# A nanobody interface with ThiS

A binder for this site on ThiS, a thiamine biosynthesis protein from Aeromicrobium, has to cover a surface that is chemically mixed. Loops rich in glycine and alanine expose backbone and offer little side chain to grip, while acidic and basic residues lie close by. The problem is to fit the nonpolar parts closely without leaving polar groups buried and unpaired. The structures and outcomes described here come from a computer model and, though plausible, have not been checked by experiment.

Target sequence: MTAGHISIVLDGTPTKVPAGSTLRETIARHIDRELDASSAPIDGGRLGVAVAVDGMVVPRGDWHDHLMVDGAAVDVVTATQGG

Starting nanobody (VHH): QVKLEESGGGLVQAGRSLRLSCAASEHLDSFEAMGWFRQAPGKERESVAVINLKIDRTSYADSVKGRFTISRDNAKKTLYLQMNSLKPEDTAVYYCAARSPGSDEYDSWGQGTQVTVSS

Backbone model:
Amino acid sequence: MTAGHISIVLDGTPTKVPAGSTLRETIARHIDRELDASSAPIDGGRLGVAVAVDGMVVPRGDWHDHLMVDGAAVDVVTATQGG
Amino acid sequence: QVKLEESGGGLVQAGRSLRLSCAASEHLDSFEAMGWFRQAPGKERESVAVINLKIDRTSYADSVKGRFTISRDNAKKTLYLQMNSLKPEDTAVYYCAARSPGSDEYDSWGQGTQVTVSS
């Protein structure tokens, strides 16, 4: 049931997320990783991604405080550094 | 079991205001987010106004920006929606809903309150 959801475009795919979701929780679900309060993986591994919303990079330190808006275009890109 | 109860709906003339209230059985800070949603006849339920309670930030549908204001009173465990400059297009059943921490959906819903705006 998707009552209470908004629609975003996540890596080019229309995706429903709960209204009022943060970017951190949206990314965590998308990449199937648990993230702590600093948006770092709780498993200790490297995150390996960068995120843009509507064409503007959102630094990882801001994910916890970035509210998803209906119609937002979210792009998750693999970081170019090796792990 | 979380209970949410809306009140304040009714029939109003276009251009007037209404204030909806949503009484919760739990302290509001126990939720990740709360919000108001509405469903007009023949349409899908849509988000109207939400507040993420952990970061204290609000979001509004474009159709209501500048006219509607979501607010809360933690002591009364109550969420409000102030609806100004009402239009016939705002006619709908309005629902209060809450999302538990860690949930990927709104898991508590009120029964809804009818708002009818006449021209």

Residues are numbered sequentially along each chain, without an antibody numbering scheme. At the start, the binder's CDR2 loop meets target Gly20, Asp65 and Leu67. Its CDR3 reaches target Gly4, His5, Pro18, Ala19 and Glu25, and framework residues Phe37 and Trp109 rest on the patch formed by target Ala3, Gly4 and Ala19.

Every mutation is in the binder. Each trial is made from, and compared with, the best design so far, called the baseline.

## CDR3 and the target's N-terminal segment

Trial 1, Glu105→Asp, increases predicted affinity. In CDR3, the glutamate only brushes target Met1, His5 and Pro18, whereas the aspartate forms a hydrogen bond to His5. The charge is unchanged, so the gain probably comes from a shorter side chain holding the carboxylate where the histidine can use it. Asp105 enters the baseline.

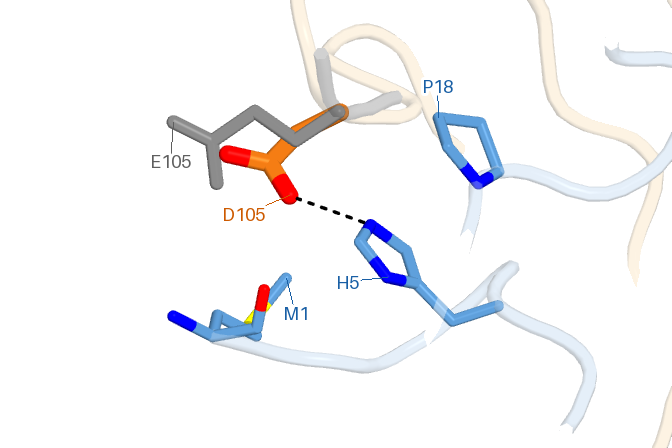
Glu105→Asp near target Met1, His5 and Pro18, with the old side chain in gray, the new one in orange and target residues in blue. These views use one predicted model apiece and draw its polar contacts as dashes; the description keeps to bonds found in a majority of the models.

Trial 2, Arg57→Lys + Asp104→Asn + Tyr106→Met, scores about level with the baseline and is not kept. In CDR2, Lys57 preserves the salt bridge to target Asp65 and hydrogen-bonds to its backbone. In CDR3, Asn104 gives up a salt bridge to target Arg29 and a backbone hydrogen bond to His5, while Met106 still packs on target Gly4 but loses Ala19. Other contacts may compensate: binder Arg99 now bonds to the Ala19 backbone, and binder Asp105 reaches target Thr2 and Gly4.

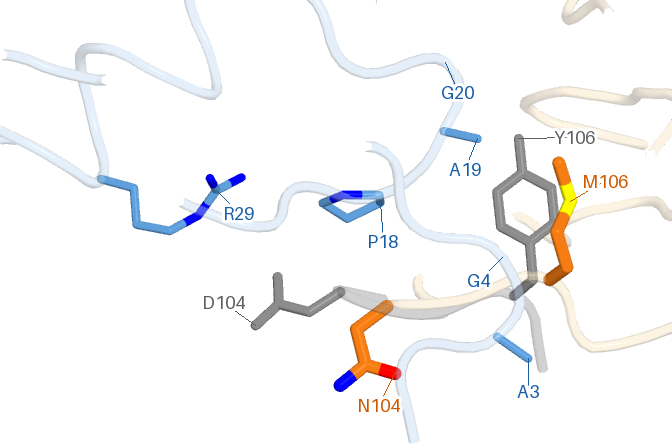
Tyr106→Met and Asp104→Asn, with target Ala3, Gly4, Pro18, Ala19, Gly20 and Arg29.

## CDR2 and CDR3 across the site

Trial 3, Ile55→Met + Ser59→Trp + Asp104→Gln, scores far below the baseline. The model cannot place this variant reliably, so only the old contacts offer clues. Binder Ile55 packs on target Asp65, Ser59 grazes target Leu67, Met68 and Val69, and Asp104 pairs with target Arg29. A bulky tryptophan or the lost charge could be responsible, but the effects cannot be separated.

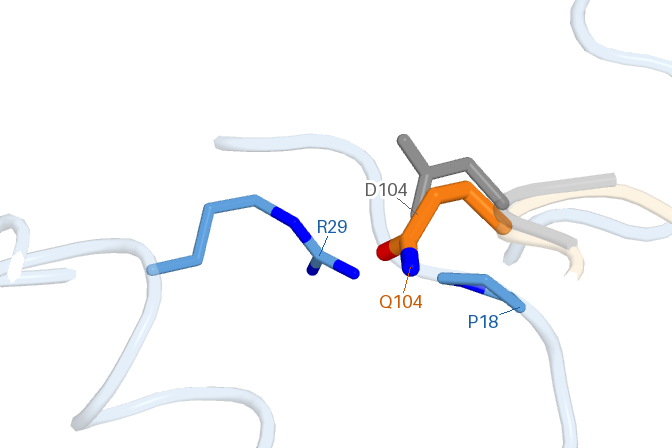
Asp104→Gln laid onto the earlier design's pose, beside target Pro18 and Arg29.

Trial 4, Thr58→Ser + Tyr106→Leu, is predicted to destabilize the complex severely, leaving no dependable binding geometry. Thr58 in CDR2 has only a glancing contact with target Leu67, whereas Tyr106 lies on target Gly4 and Ala19 and bonds to the Ala19 backbone. Branched leucine may fit that patch poorly, although the serine cannot be cleared.

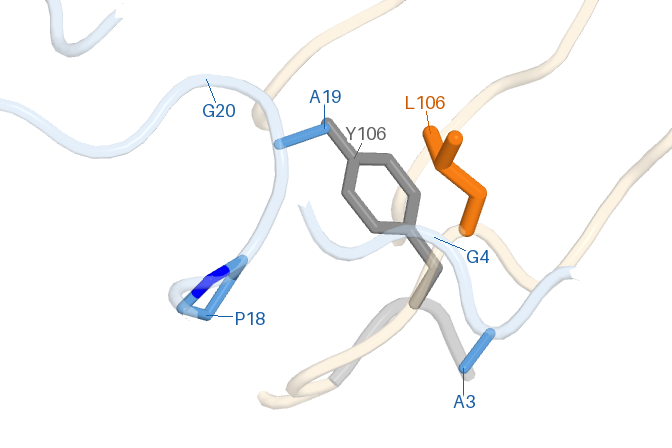
Tyr106→Leu among target Ala3, Gly4, Pro18, Ala19 and Gly20.

In trial 5, Asn52→Ser + Tyr106→Phe, predicted affinity decreases sharply and the placement becomes uncertain. Both original side chains can hydrogen-bond, and both residues engage target backbone: Asn52 in CDR2 at Gly20, and Tyr106 at Ala19. Serine has less reach than asparagine and phenylalanine lacks a hydroxyl, but this pair alone does not show which change matters.

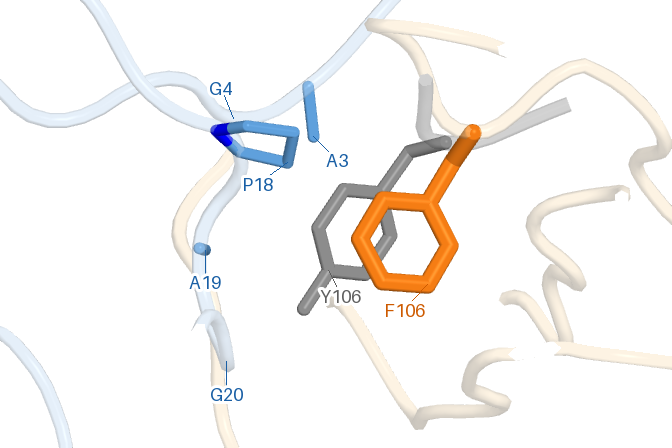
Tyr106→Phe with target Ala3, Gly4, Pro18, Ala19 and Gly20.

Trial 6, Tyr106→Arg, also falls far below the baseline, with no convincing model of the complex. Here a single mutation is responsible. Target Gly4 and Ala19 offer a surface to lie on but no counter-charge, and covering them with a cationic side chain is likely to be costly.

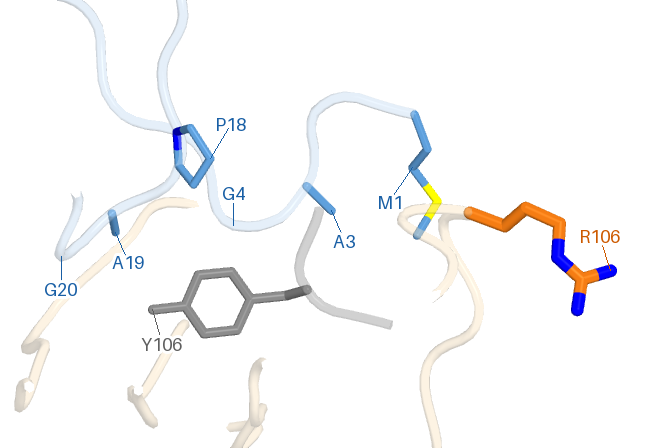
Tyr106→Arg superimposed on the earlier pose, near target Gly4, Pro18 and Ala19.

## Around target Asp65 and Glu25

Trial 7, Arg57→Tyr, causes a large decrease in predicted affinity, and the binder no longer docks consistently. The arginine packs on target Asp65 and Leu67 and forms a salt bridge with Asp65. Tyrosine could supply packing but no positive charge. Since lysine is tolerated here in trial 2, the charge seems more important than the exact side chain.

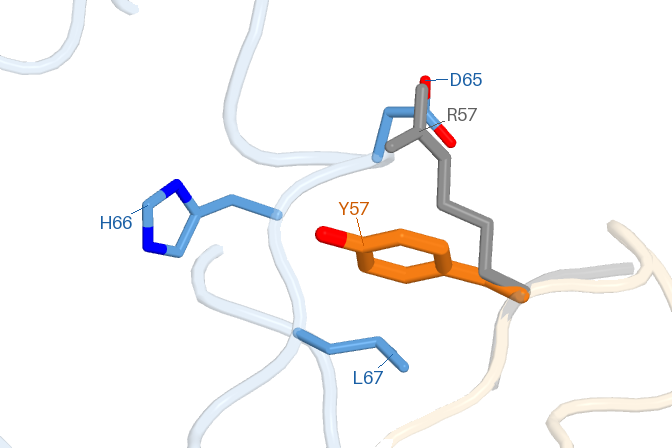
Arg57→Tyr placed on the earlier pose, next to target Asp65, His66 and Leu67.

Trial 8, Ile55→Ser + Arg99→Lys, scores far below the baseline and yields no trustworthy structure. Serine removes most of the nonpolar bulk that rests on target Asp65. Lysine keeps the charge with which Arg99, in CDR3, pairs with target Glu25, but it lacks the flat guanidinium group and may pack differently on target Pro18. Either change could account for the loss.

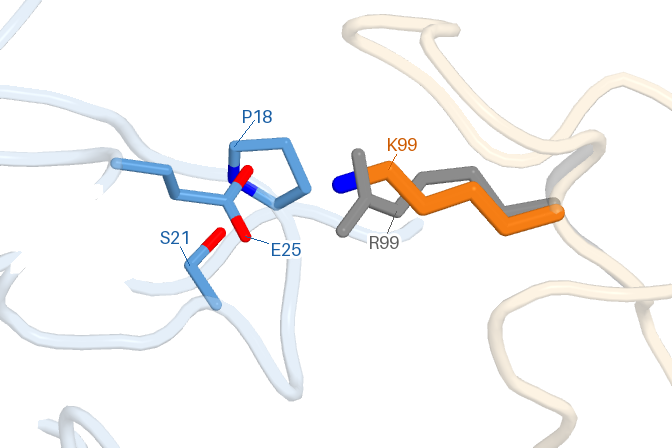
Arg99→Lys overlaid on the earlier pose, with target Pro18, Ser21 and Glu25.

Trial 9, Arg99→Gly, is predicted to destabilize the complex greatly, again without a settled orientation. Removing the side chain rules out both the salt bridge to target Glu25 and its packing on Pro18. Glycine may also make CDR3 more flexible.

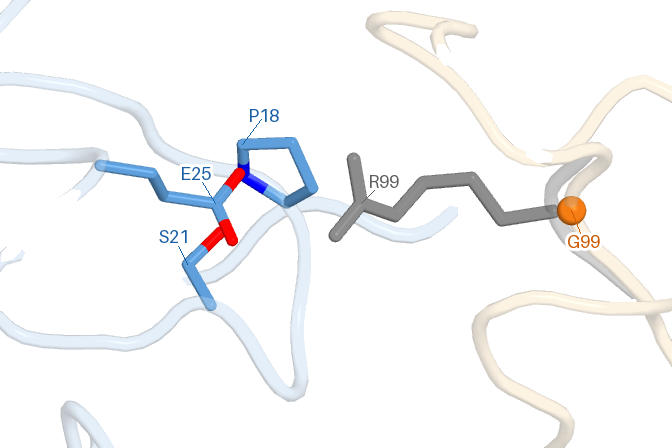
Arg99→Gly laid onto the earlier pose, facing target Pro18, Ser21 and Glu25.

With trial 10, Ile55→His, predicted affinity drops steeply and the model finds no reliable fit. Although target Asp65 is acidic, the isoleucine's contact with it is one of packing. A flat, polar imidazole is probably a poor substitute for a branched hydrocarbon in this space.

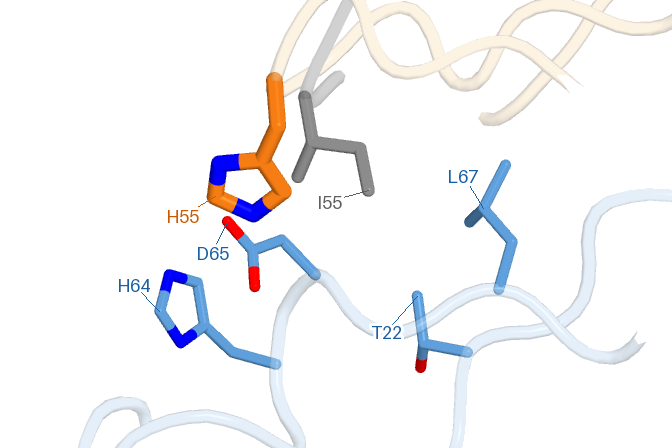
Ile55→His near target Thr22, His64, Asp65 and Leu67.

## The Pro18 and Leu67 surfaces

Trial 11, Glu32→Gln + Ser59→Thr + Asp104→Phe, scores above the baseline. In CDR1, Glu32 sits close to the like charge of target Glu25; neutral Gln32 removes that pairing and makes no lasting contact. Thr59, with its extra methyl group, packs on target Leu67. Phe104 gives up the salt bridge to target Arg29 but packs on His5, Pro18 and Arg29 itself, keeping the backbone hydrogen bond to His5. Less repulsion and more packing plausibly explain the gain, though no one mutation can be credited. All three are carried forward.

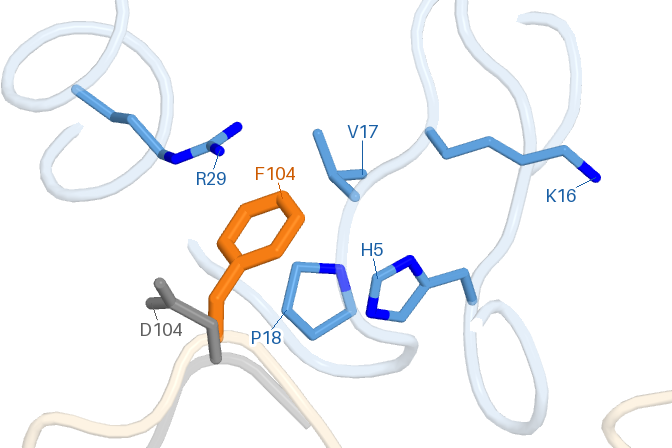
Asp104→Phe with target His5, Lys16, Val17, Pro18 and Arg29.

Trial 12, Asn52→Asp + Arg99→Asn, decreases predicted affinity heavily, and no clear binding mode emerges. Aspartate cannot donate a hydrogen bond as Asn52 may do to the backbone of target Gly20. Asn99 is too short to mimic arginine and has no charge to pair with target Glu25. Both changes are suspect.

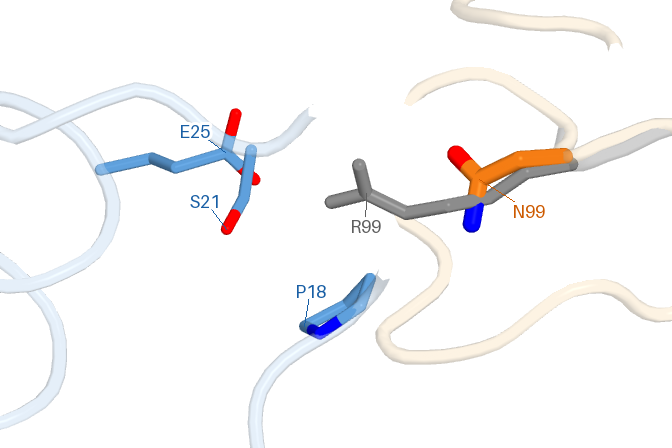
Arg99→Asn set onto the earlier pose, beside target Pro18, Ser21 and Glu25.

Trial 13, Lys54→Glu + Ile55→Val, is predicted to stabilize the complex, and both CDR2 mutations join the baseline. Neither lysine nor glutamate at position 54 touches the target consistently. Valine keeps the packing on target Asp65, and binder Asn52 now also packs on target Leu67. The smaller side chain may let the loop settle closer, but an effect of the charge reversal cannot be excluded.

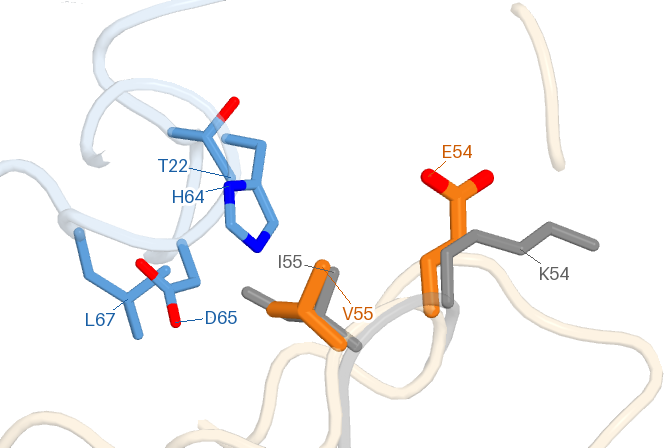
Ile55→Val and Lys54→Glu, with target Thr22, His64, Asp65 and Leu67.

Trial 14, Phe104→Tyr, leaves predicted affinity essentially unchanged, so phenylalanine stays. Both rings pack on target His5, Pro18 and Arg29, and the backbone hydrogen bond to His5 persists. The added hydroxyl appears to contribute little.

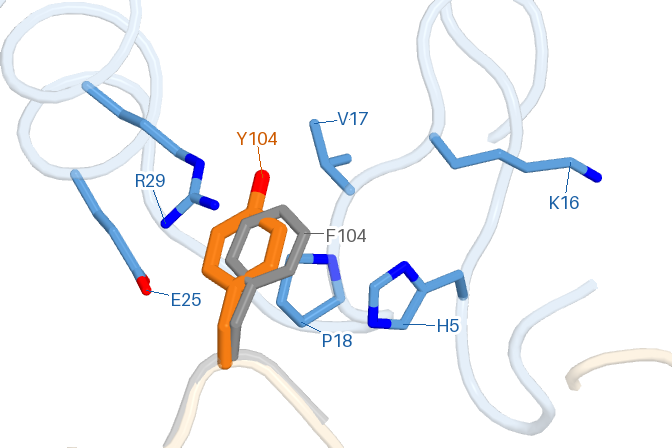
Phe104→Tyr with target His5, Pro18, Glu25 and Arg29.

Trial 15, Arg99→Tyr, scores far below the baseline. The tyrosine packs on target Pro18 and Ser21, but a hydrogen bond replaces the salt bridge to Glu25. Neighboring contacts also shift. Binder Phe104 loses target His5 and gains Val17 and Glu25, binder Tyr106 picks up Pro18, and binder Val50 loses target Gly20. The new packing apparently cannot repay the lost ion pair and His5 contacts.

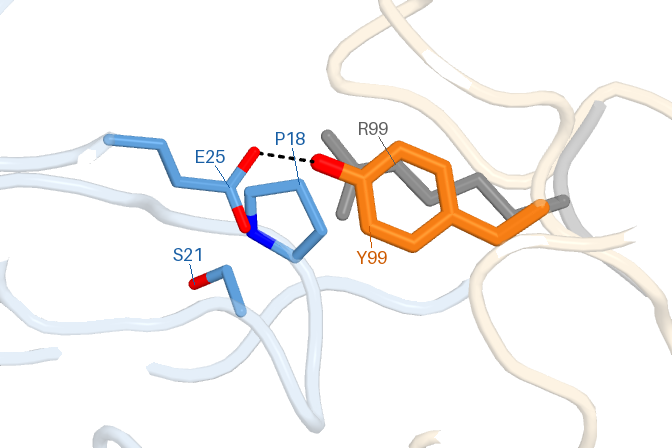
Arg99→Tyr against target Pro18, Ser21 and Glu25.

## The Ala19 loop and its neighbors

Trial 16, Val50→Arg + Val55→Asn + Phe104→Leu, is predicted to destabilize the complex strongly and gives no credible arrangement. Val50 in CDR2 packs on target Ala19 and Gly20, where a long, charged arginine may not fit. The other mutations put a polar group against target Asp65 and remove the ring from target His5, Pro18 and Arg29. Their separate costs are unknown.

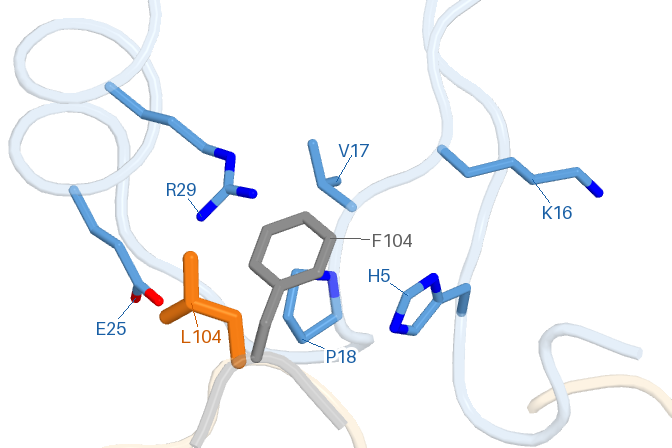
Phe104→Leu laid onto the earlier pose, near target His5, Pro18, Glu25 and Arg29.

Trial 17, Tyr106→Phe, scores about the same as the baseline, which keeps its tyrosine. Phenylalanine still packs on target Gly4 and Ala19, so the lost hydrogen bond to the Ala19 backbone seems dispensable. This points to Asn52→Ser as the likelier cause of the decrease in trial 5, although the baseline has changed in between.

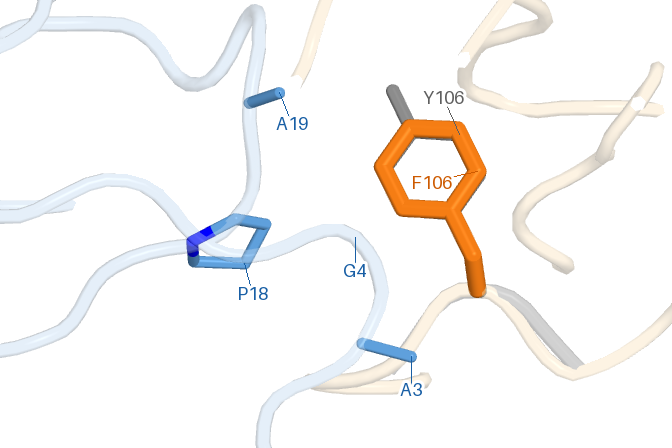
Tyr106→Phe beside target Ala3, Gly4, Pro18 and Ala19.

## What the site asks of a binder

The best design is that of trial 13, which carries Glu32→Gln + Lys54→Glu + Ile55→Val + Ser59→Thr + Asp104→Phe + Glu105→Asp. It scores far above the starting nanobody, and its interface is modelled with confidence.

Final sequence: QVKLEESGGGLVQAGRSLRLSCAASEHLDSFQAMGWFRQAPGKERESVAVINLEVDRTTYADSVKGRFTISRDNAKKTLYLQMNSLKPEDTAVYYCAARSPGSFDYDSWGQGTQVTVSS

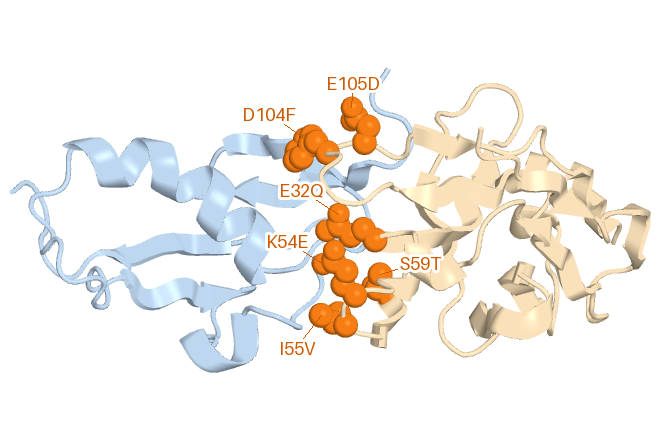
The final complex, with the target in pale blue, the binder in pale orange and side chains that differ from the start as orange spheres.

The predictions favor positive charges facing the target's acids: binder Arg99 at Glu25, and Arg57, or possibly lysine, at Asp65. They also favor a short acid at binder position 105 to hydrogen-bond with target His5, and retaining binder Asn52 at the Gly20 backbone.

Between these polar contacts, the modelled interface relies on packing. Binder position 106 suits tyrosine or phenylalanine on target Gly4 and Ala19, with methionine tolerated in one combination, and binder Phe37, Val50 and Trp109 cover the same region. Either ring also serves at position 104, against target His5, Pro18 and Arg29. Valine or isoleucine suits position 55. Thr59 on target Leu67 and a neutral residue at 32 look helpful, though neither is tested alone.

The predictions argue against removing the positive charge at binder position 57 or 99, placing arginine at 106 or histidine at 55 and, more tentatively, replacing Asn52 or leaving an acid close to target Glu25.